The target is a response regulatory domain-containing protein from Mesonia, or possibly one domain of it.

Target sequence: MENKIKIFLVDDQQIANFIMKKVISTLAIDCEVIAFDKPKEALSALSENKPHLIFLDLNMPLINGWQFLEYMQDDQETKVVILTSSIDPVDEKKSKEFPQVIHYETKPPSKEKIKAIISREIK

The binder is a nanobody, numbered sequentially along its chain rather than by an antibody scheme.

Starting sequence: QVQLVESGGGLVQAGGSLRLSCAASGSDFSFYIMGWYRQAPGKQRELVAAIDSNNEEGYADSVKGRFTLSRDNAKNTVYLQMNSLKPEDTAVYYCNVIQSGRYWGQGTQVTVSS

A model of the two together, with the target as the first chain:
Amino acid sequence: MENKIKIFLVDDQQIANFIMKKVISTLAIDCEVIAFDKPKEALSALSENKPHLIFLDLNMPLINGWQFLEYMQDDQETKVVILTSSIDPVDEKKSKEFPQVIHYETKPPSKEKIKAIISREIK
Amino acid sequence: QVQLVESGGGLVQAGGSLRLSCAASGSDFSFYIMGWYRQAPGKQRELVAAIDSNNEEGYADSVKGRFTLSRDNAKNTVYLQMNSLKPEDTAVYYCNVIQSGRYWGQGTQVTVSS
């Protein structure tokens, strides 16, 4: 049975994607991670790659995380974890309007939280 | 439990240099992924540099080529060497244990005057 998890990292800051790759690599989980520093490229890659999980930043130029979620609204299978520096409670409430969003996390997320999220998607 | 103490901030002229230190308590320092963030007034905290347990480094585009991160496991300390400083680098700088998600120091102020 081949249940390799595909994960998108979508954050305009390359260092944020670097860190997430490093944290995920410490989990000893067999997964494929594809990082995008341009959200338009991630959107274009959705149909071909069909990721199980997206770690999505909210504050990106041109296409922010909310617009990203709107553009992917037809995708009912891909689950989203929001990673943000925002402490504004309005953003967390807004995230609940999107059924694809399964978690809302402040950067940096704990290793334990990331492991739990990814491990659930393997099963 | 981890405690983090940042130091080395101060007032410096544009083009100058500062070296920040982050001393960490804890027996697992060599396994930590250490990061530096900064926060200017009225702005969100942003990630500036990170170093993993294998000494691989990552930098924000705004600081690449000017900032260098290093670690000294014997002293449980990471250093951020900041060269060619610009007024835009003015901020409170915080170190963090990235894997934990929650261990922050109190920060150290860096002010770059023109």

The site spans a target helix bearing hydrophobic I15, A16, F18, I19 and V23 and positively charged K22, plus the stretch from T106 to K111 and a loop around S85. Every structure here, and every gain, loss or tie, is a computed estimate rather than a measurement. Each candidate is compared with the parent sequence, the best design up to that point.

## Candidate 1

Is there any binding benefit from I33→L in CDR1 with G101→Y in CDR3? No benefit and no harm are predicted, so the parent sequence stays. Leucine keeps hydrophobic contact with the target helix, trading V23 for I19 while still touching K22. G101 only grazes the target, and tyrosine finds no lasting partner there.

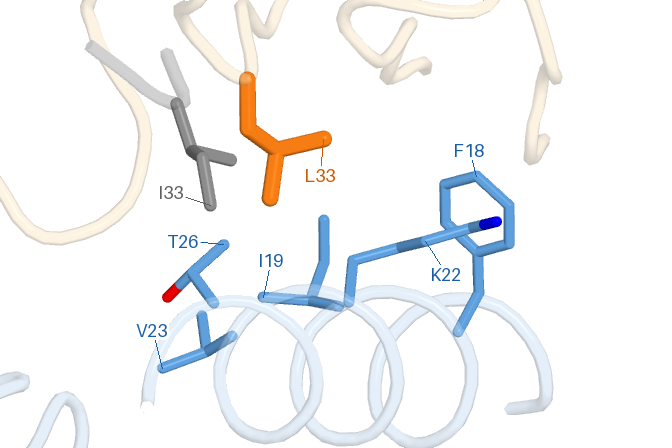
I33→L beside target I19, K22 and V23, with the old side chain gray, the new one orange and target residues blue. The close-ups each come from a single predicted structure, whose polar contacts are dashed; a bond that most other predictions lack is treated as absent in the text.

## Candidate 2

If built, would a candidate with A50→Y in CDR2 and G101→P beat the parent sequence? Probably not; it is predicted to fall far short. A50 rests against target I19, where tyrosine may be too bulky, and proline could distort CDR3. The candidate has no reliable modelled placement, so both explanations are guesses.

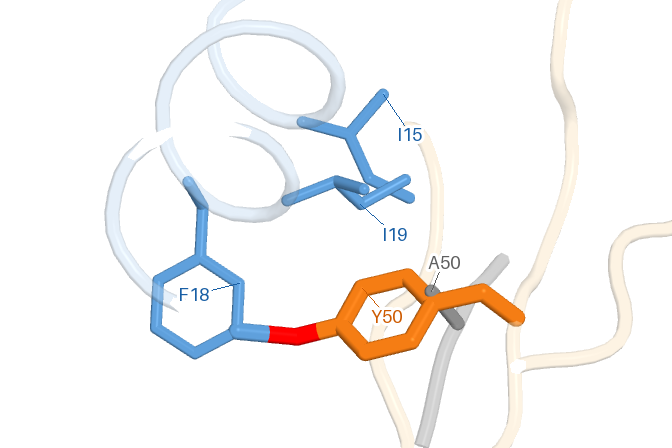
A50→Y with target I15, F18 and I19.

## Candidate 3

Suppose someone claims that E56→W with G58→M, both in CDR2, makes a better binder: do the predictions agree? They disagree; it binds far worse in the model. Tryptophan cannot form E56's salt bridge to target K22, and methionine adds bulk beside target I15 and F18. Again, no dependable bound arrangement emerges to show what happens.

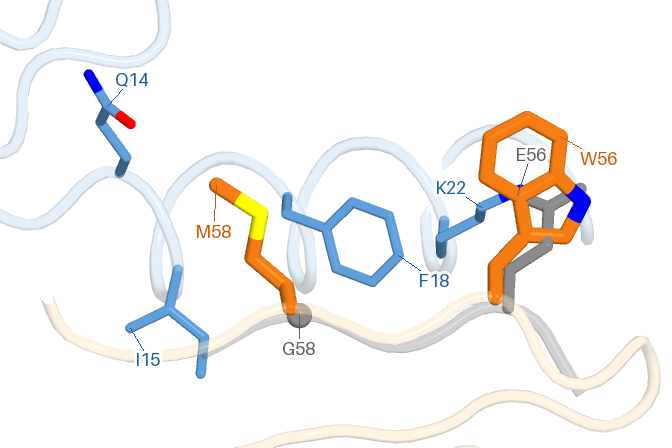
G58→M and E56→W near target I15, F18 and K22.

## Candidate 4

What is the binding consequence of E57→T in CDR2 with Q99→E in CDR3? Predicted binding is enhanced, and this becomes the parent sequence. The contacts do not explain the gain: position 57 still brushes target F18, and position 99 keeps its backbone hydrogen bond to target K111. A negative charge near that lysine plausibly helps, though neither change is tested alone.

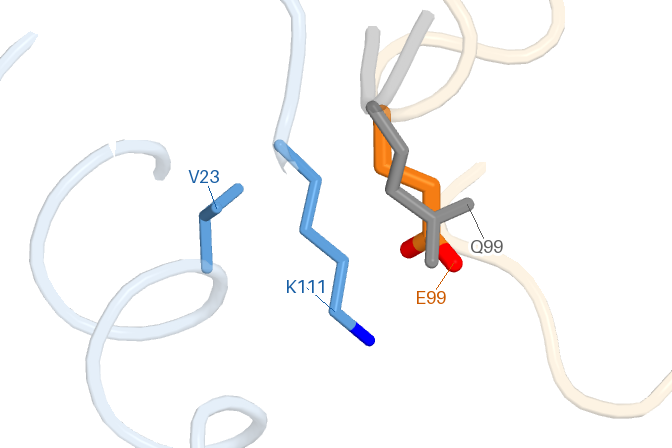
Q99→E with target V23 and K111.

## Candidate 5

Does G58→F with E99→D outperform the parent sequence? No, it is predicted to underperform badly. Phenylalanine presses against target I15, F18 and I19, while aspartate touches V23 and keeps the backbone bond to K111. However, binder I33 loses target K22 and V23, and binder E56 loses F18. The large ring may prop the binder away from its other contacts.

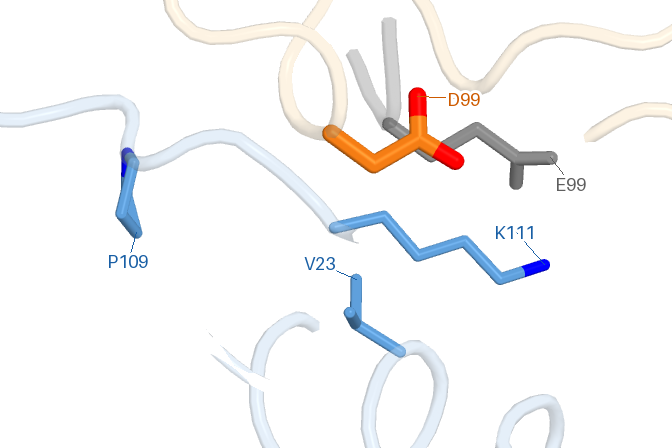
E99→D with target V23, P109 and K111.

## Candidate 6

Are I98→P and S100→K, together in CDR3, affinity-enhancing, affinity-reducing or neutral? They are predicted to enhance affinity, and both are carried forward. Proline preserves the contact with target I19, and lysine, like serine, hardly reaches target S110. The gains lie elsewhere: binder L47 meets target A16, and binder R102 lies against target T106 and K107. Proline may hold the loop in a useful shape.

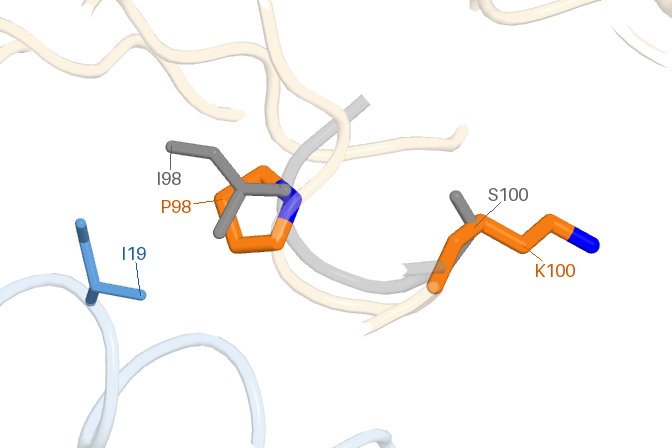
I98→P and S100→K, with target I19.

## Candidate 7

Do I33→V and E99→T bring any binding benefit? None; the pair is a large predicted liability. In the current parent sequence, E99 makes both a backbone hydrogen bond and a salt bridge with target K111. Threonine loses both, keeping only contact with target V23, which the shorter valine at 33 no longer reaches. The recently gained contacts of binder L47 and R102 also vanish.

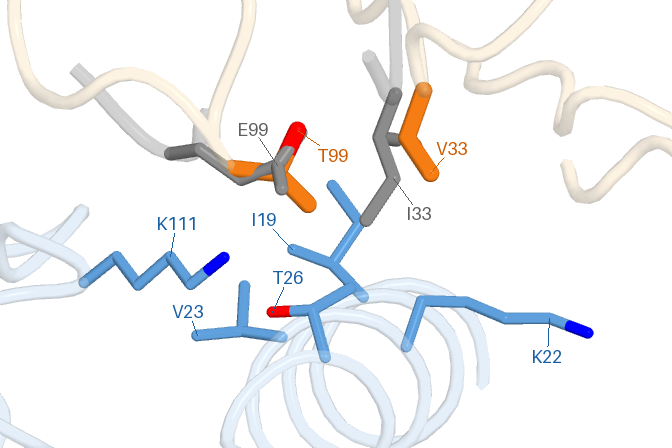
E99→T and I33→V with target K22, V23 and K111.

## Candidate 8

Would E56→R with G58→K beat the parent sequence if made? Probably not; its predicted binding is far weaker. Arginine replaces the salt bridge to target K22 with a nearby like charge, which should repel. Lysine lies against target I15 and F18, a greasy surface poorly suited to its charged tip, and binder I33 loses target V23.

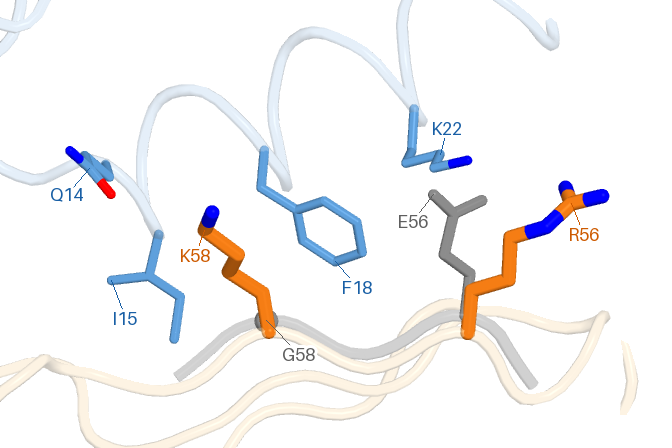
G58→K and E56→R with target I15, F18 and K22.

## Candidate 9

Is it fair to claim that G101→L with R102→L improves binding? No; the candidate is predicted to bind worse. L101 gains contact with target P108, but L102 gives up arginine's hold on target T106 and K107, and binder L47 loses target A16. Leucine may lack the reach that position 102 needs.

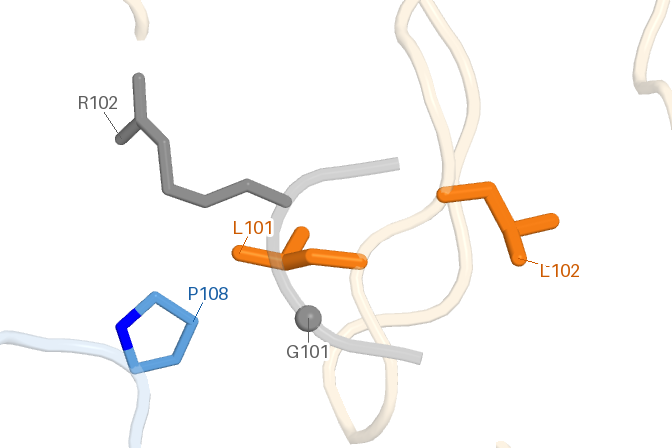
R102→L and G101→L near target P108, with the old binder laid onto the new pose.

## Candidate 10

How do S53→T and G58→A in CDR2 affect binding? They enhance it in the prediction, giving a new parent sequence. Position 53 makes no persistent target contact either way. Alanine's methyl group settles against target I15 and F18, which glycine only skims, and binder A50 gains I15, although binder K64 loses its hydrogen bond to target Q14. A small gap being filled is the likely explanation, but the changes are not separated.

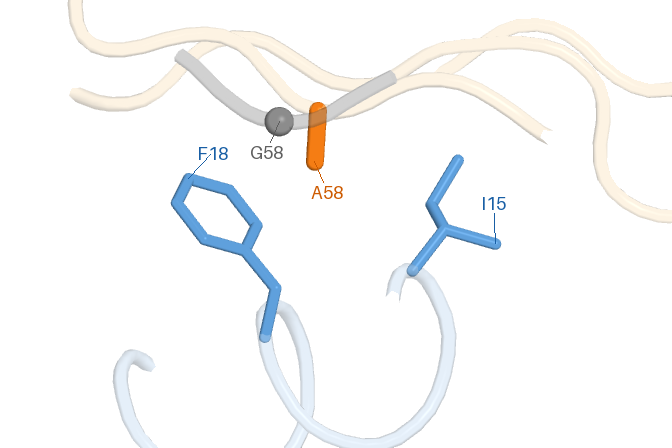
G58→A with target I15 and F18.

## Candidate 11

Does I33→L with R102→I outperform the parent sequence? No, it underperforms in the model. Leucine swaps target K22 and V23 for I19, while isoleucine loses arginine's contacts with target T106, K107 and P108. Since I33→L is tolerated in candidate 1, suspicion falls on position 102, though the surrounding sequence now differs.

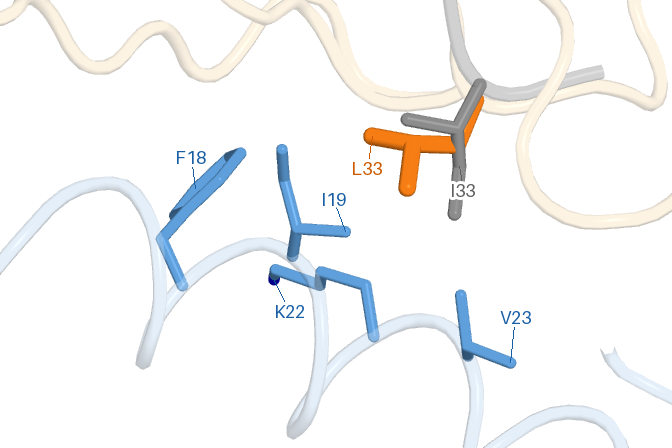
I33→L with target I19, K22 and V23.

## Candidate 12

How should E56→D with P98→I be classified for affinity? It is predicted to be affinity-reducing. Aspartate retains contact with target F18 and the salt bridge to K22, and isoleucine still touches I19. Yet binder L47 loses target A16, and binder E99 loses its salt bridge to K111. This fits the idea that proline positions CDR3, although the shorter acid may contribute.

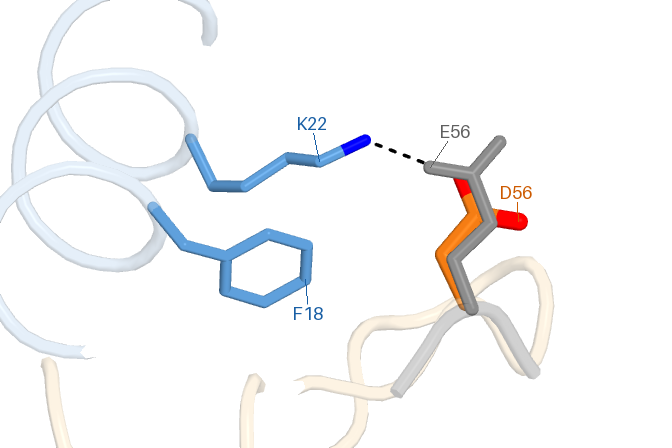
E56→D with target F18 and K22.

## Candidate 13

Is anything gained from T57→E with E99→R? Nothing; together they are a severe predicted liability. The binder adopts a different pose, with E57 just skirting target K22. R99 keeps none of glutamate's contacts with target V23 and K111, as might be expected when a lysine's negative partner turns positive.

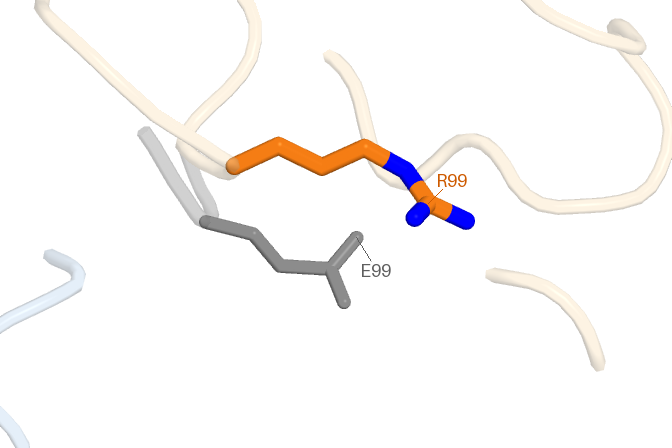
E99→R, with the old binder laid onto the new pose and no target residue close enough to draw.

## Candidate 14

Were it built, would a candidate with T57→V and Y59→W in CDR2 beat the parent sequence? Probably not; it is expected to trail by a wide margin. Valine loses a faint touch on target F18, and tryptophan, like tyrosine, scarcely meets target I15. These small contact differences do not account for the drop.

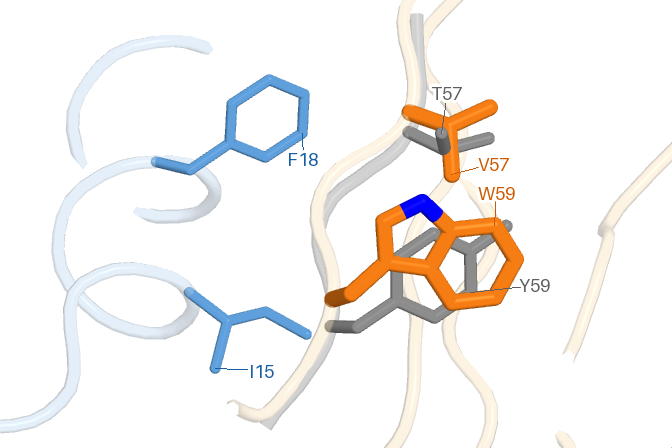
Y59→W and T57→V with target I15 and F18.

## Candidate 15

Would the claim that Y59→F with R102→Y makes a better binder hold up? No; predicted binding is much worse. Position 59 stays at the fringe of target I15, but Y102 loses target T106, K107 and P108, so a ring does not stand in for arginine's long, flexible chain. Y59 is also replaced in candidate 14, so its loss may matter too.

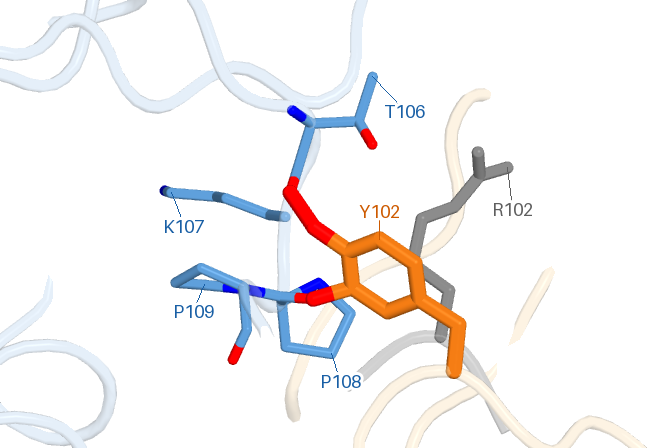
R102→Y with target T106, K107, P108 and P109.

## Candidate 16

What do I33→F and E99→H do to binding? They reduce it in the prediction, and the parent sequence stays. The binder takes another pose: F33 leaves target K22 and V23 for I15, A16, I19, K107 and P108, while H99 abandons K111 and only grazes S85. The ring's wider contacts apparently do not repay the loss of the original arrangement.

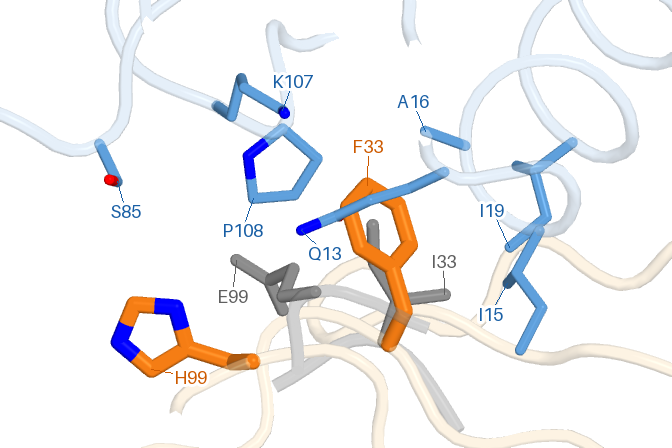
I33→F and E99→H with target I15, I19, S85 and P108, the old binder laid onto the new pose.

## What the predictions favor

Candidate 10 is the best overall, carrying S53→T, E57→T, G58→A, I98→P, Q99→E and S100→K. It is predicted to bind far better than the starting design, with moderate confidence in the modelled interface.

Final sequence: QVQLVESGGGLVQAGGSLRLSCAASGSDFSFYIMGWYRQAPGKQRELVAAIDTNNETAYADSVKGRFTLSRDNAKNTVYLQMNSLKPEDTAVYYCNVPEKGRYWGQGTQVTVSS

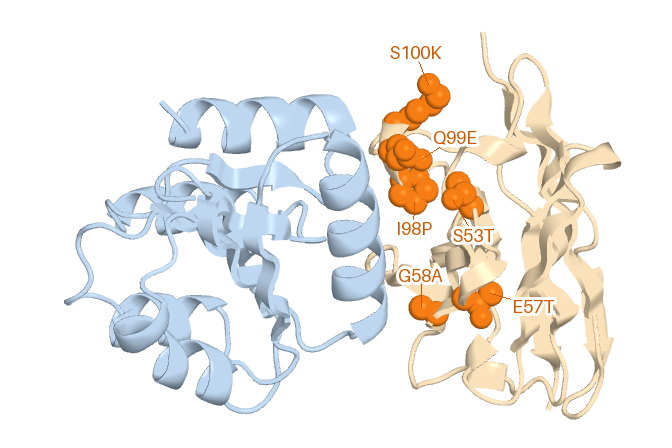
The final complex, target pale blue and binder pale orange, with side chains that differ from the start as orange spheres.

Because changes come in pairs, the preferences at single positions are inferences. The predictions favor a close hydrophobic fit over target I15, A16, F18, I19 and V23, supplied by binder I33, L47, A50, A58 and P98. Small side chains suit positions 50 and 58, and proline at 98 appears to support the neighboring contacts.

They also favor acids facing the target's lysines: binder D52 and E56 for K22, and E99 for K111. Binder R102 covers target T106 to P108, while framework W104 and Q44 rest on target P108 and S85.

The changes to avoid are bulk at 50 or 58, positive charge at 56 or 99, other replacements of E99, and hydrophobic or aromatic substitutes for R102. Y59 is also safest left alone, although its contacts do not show why.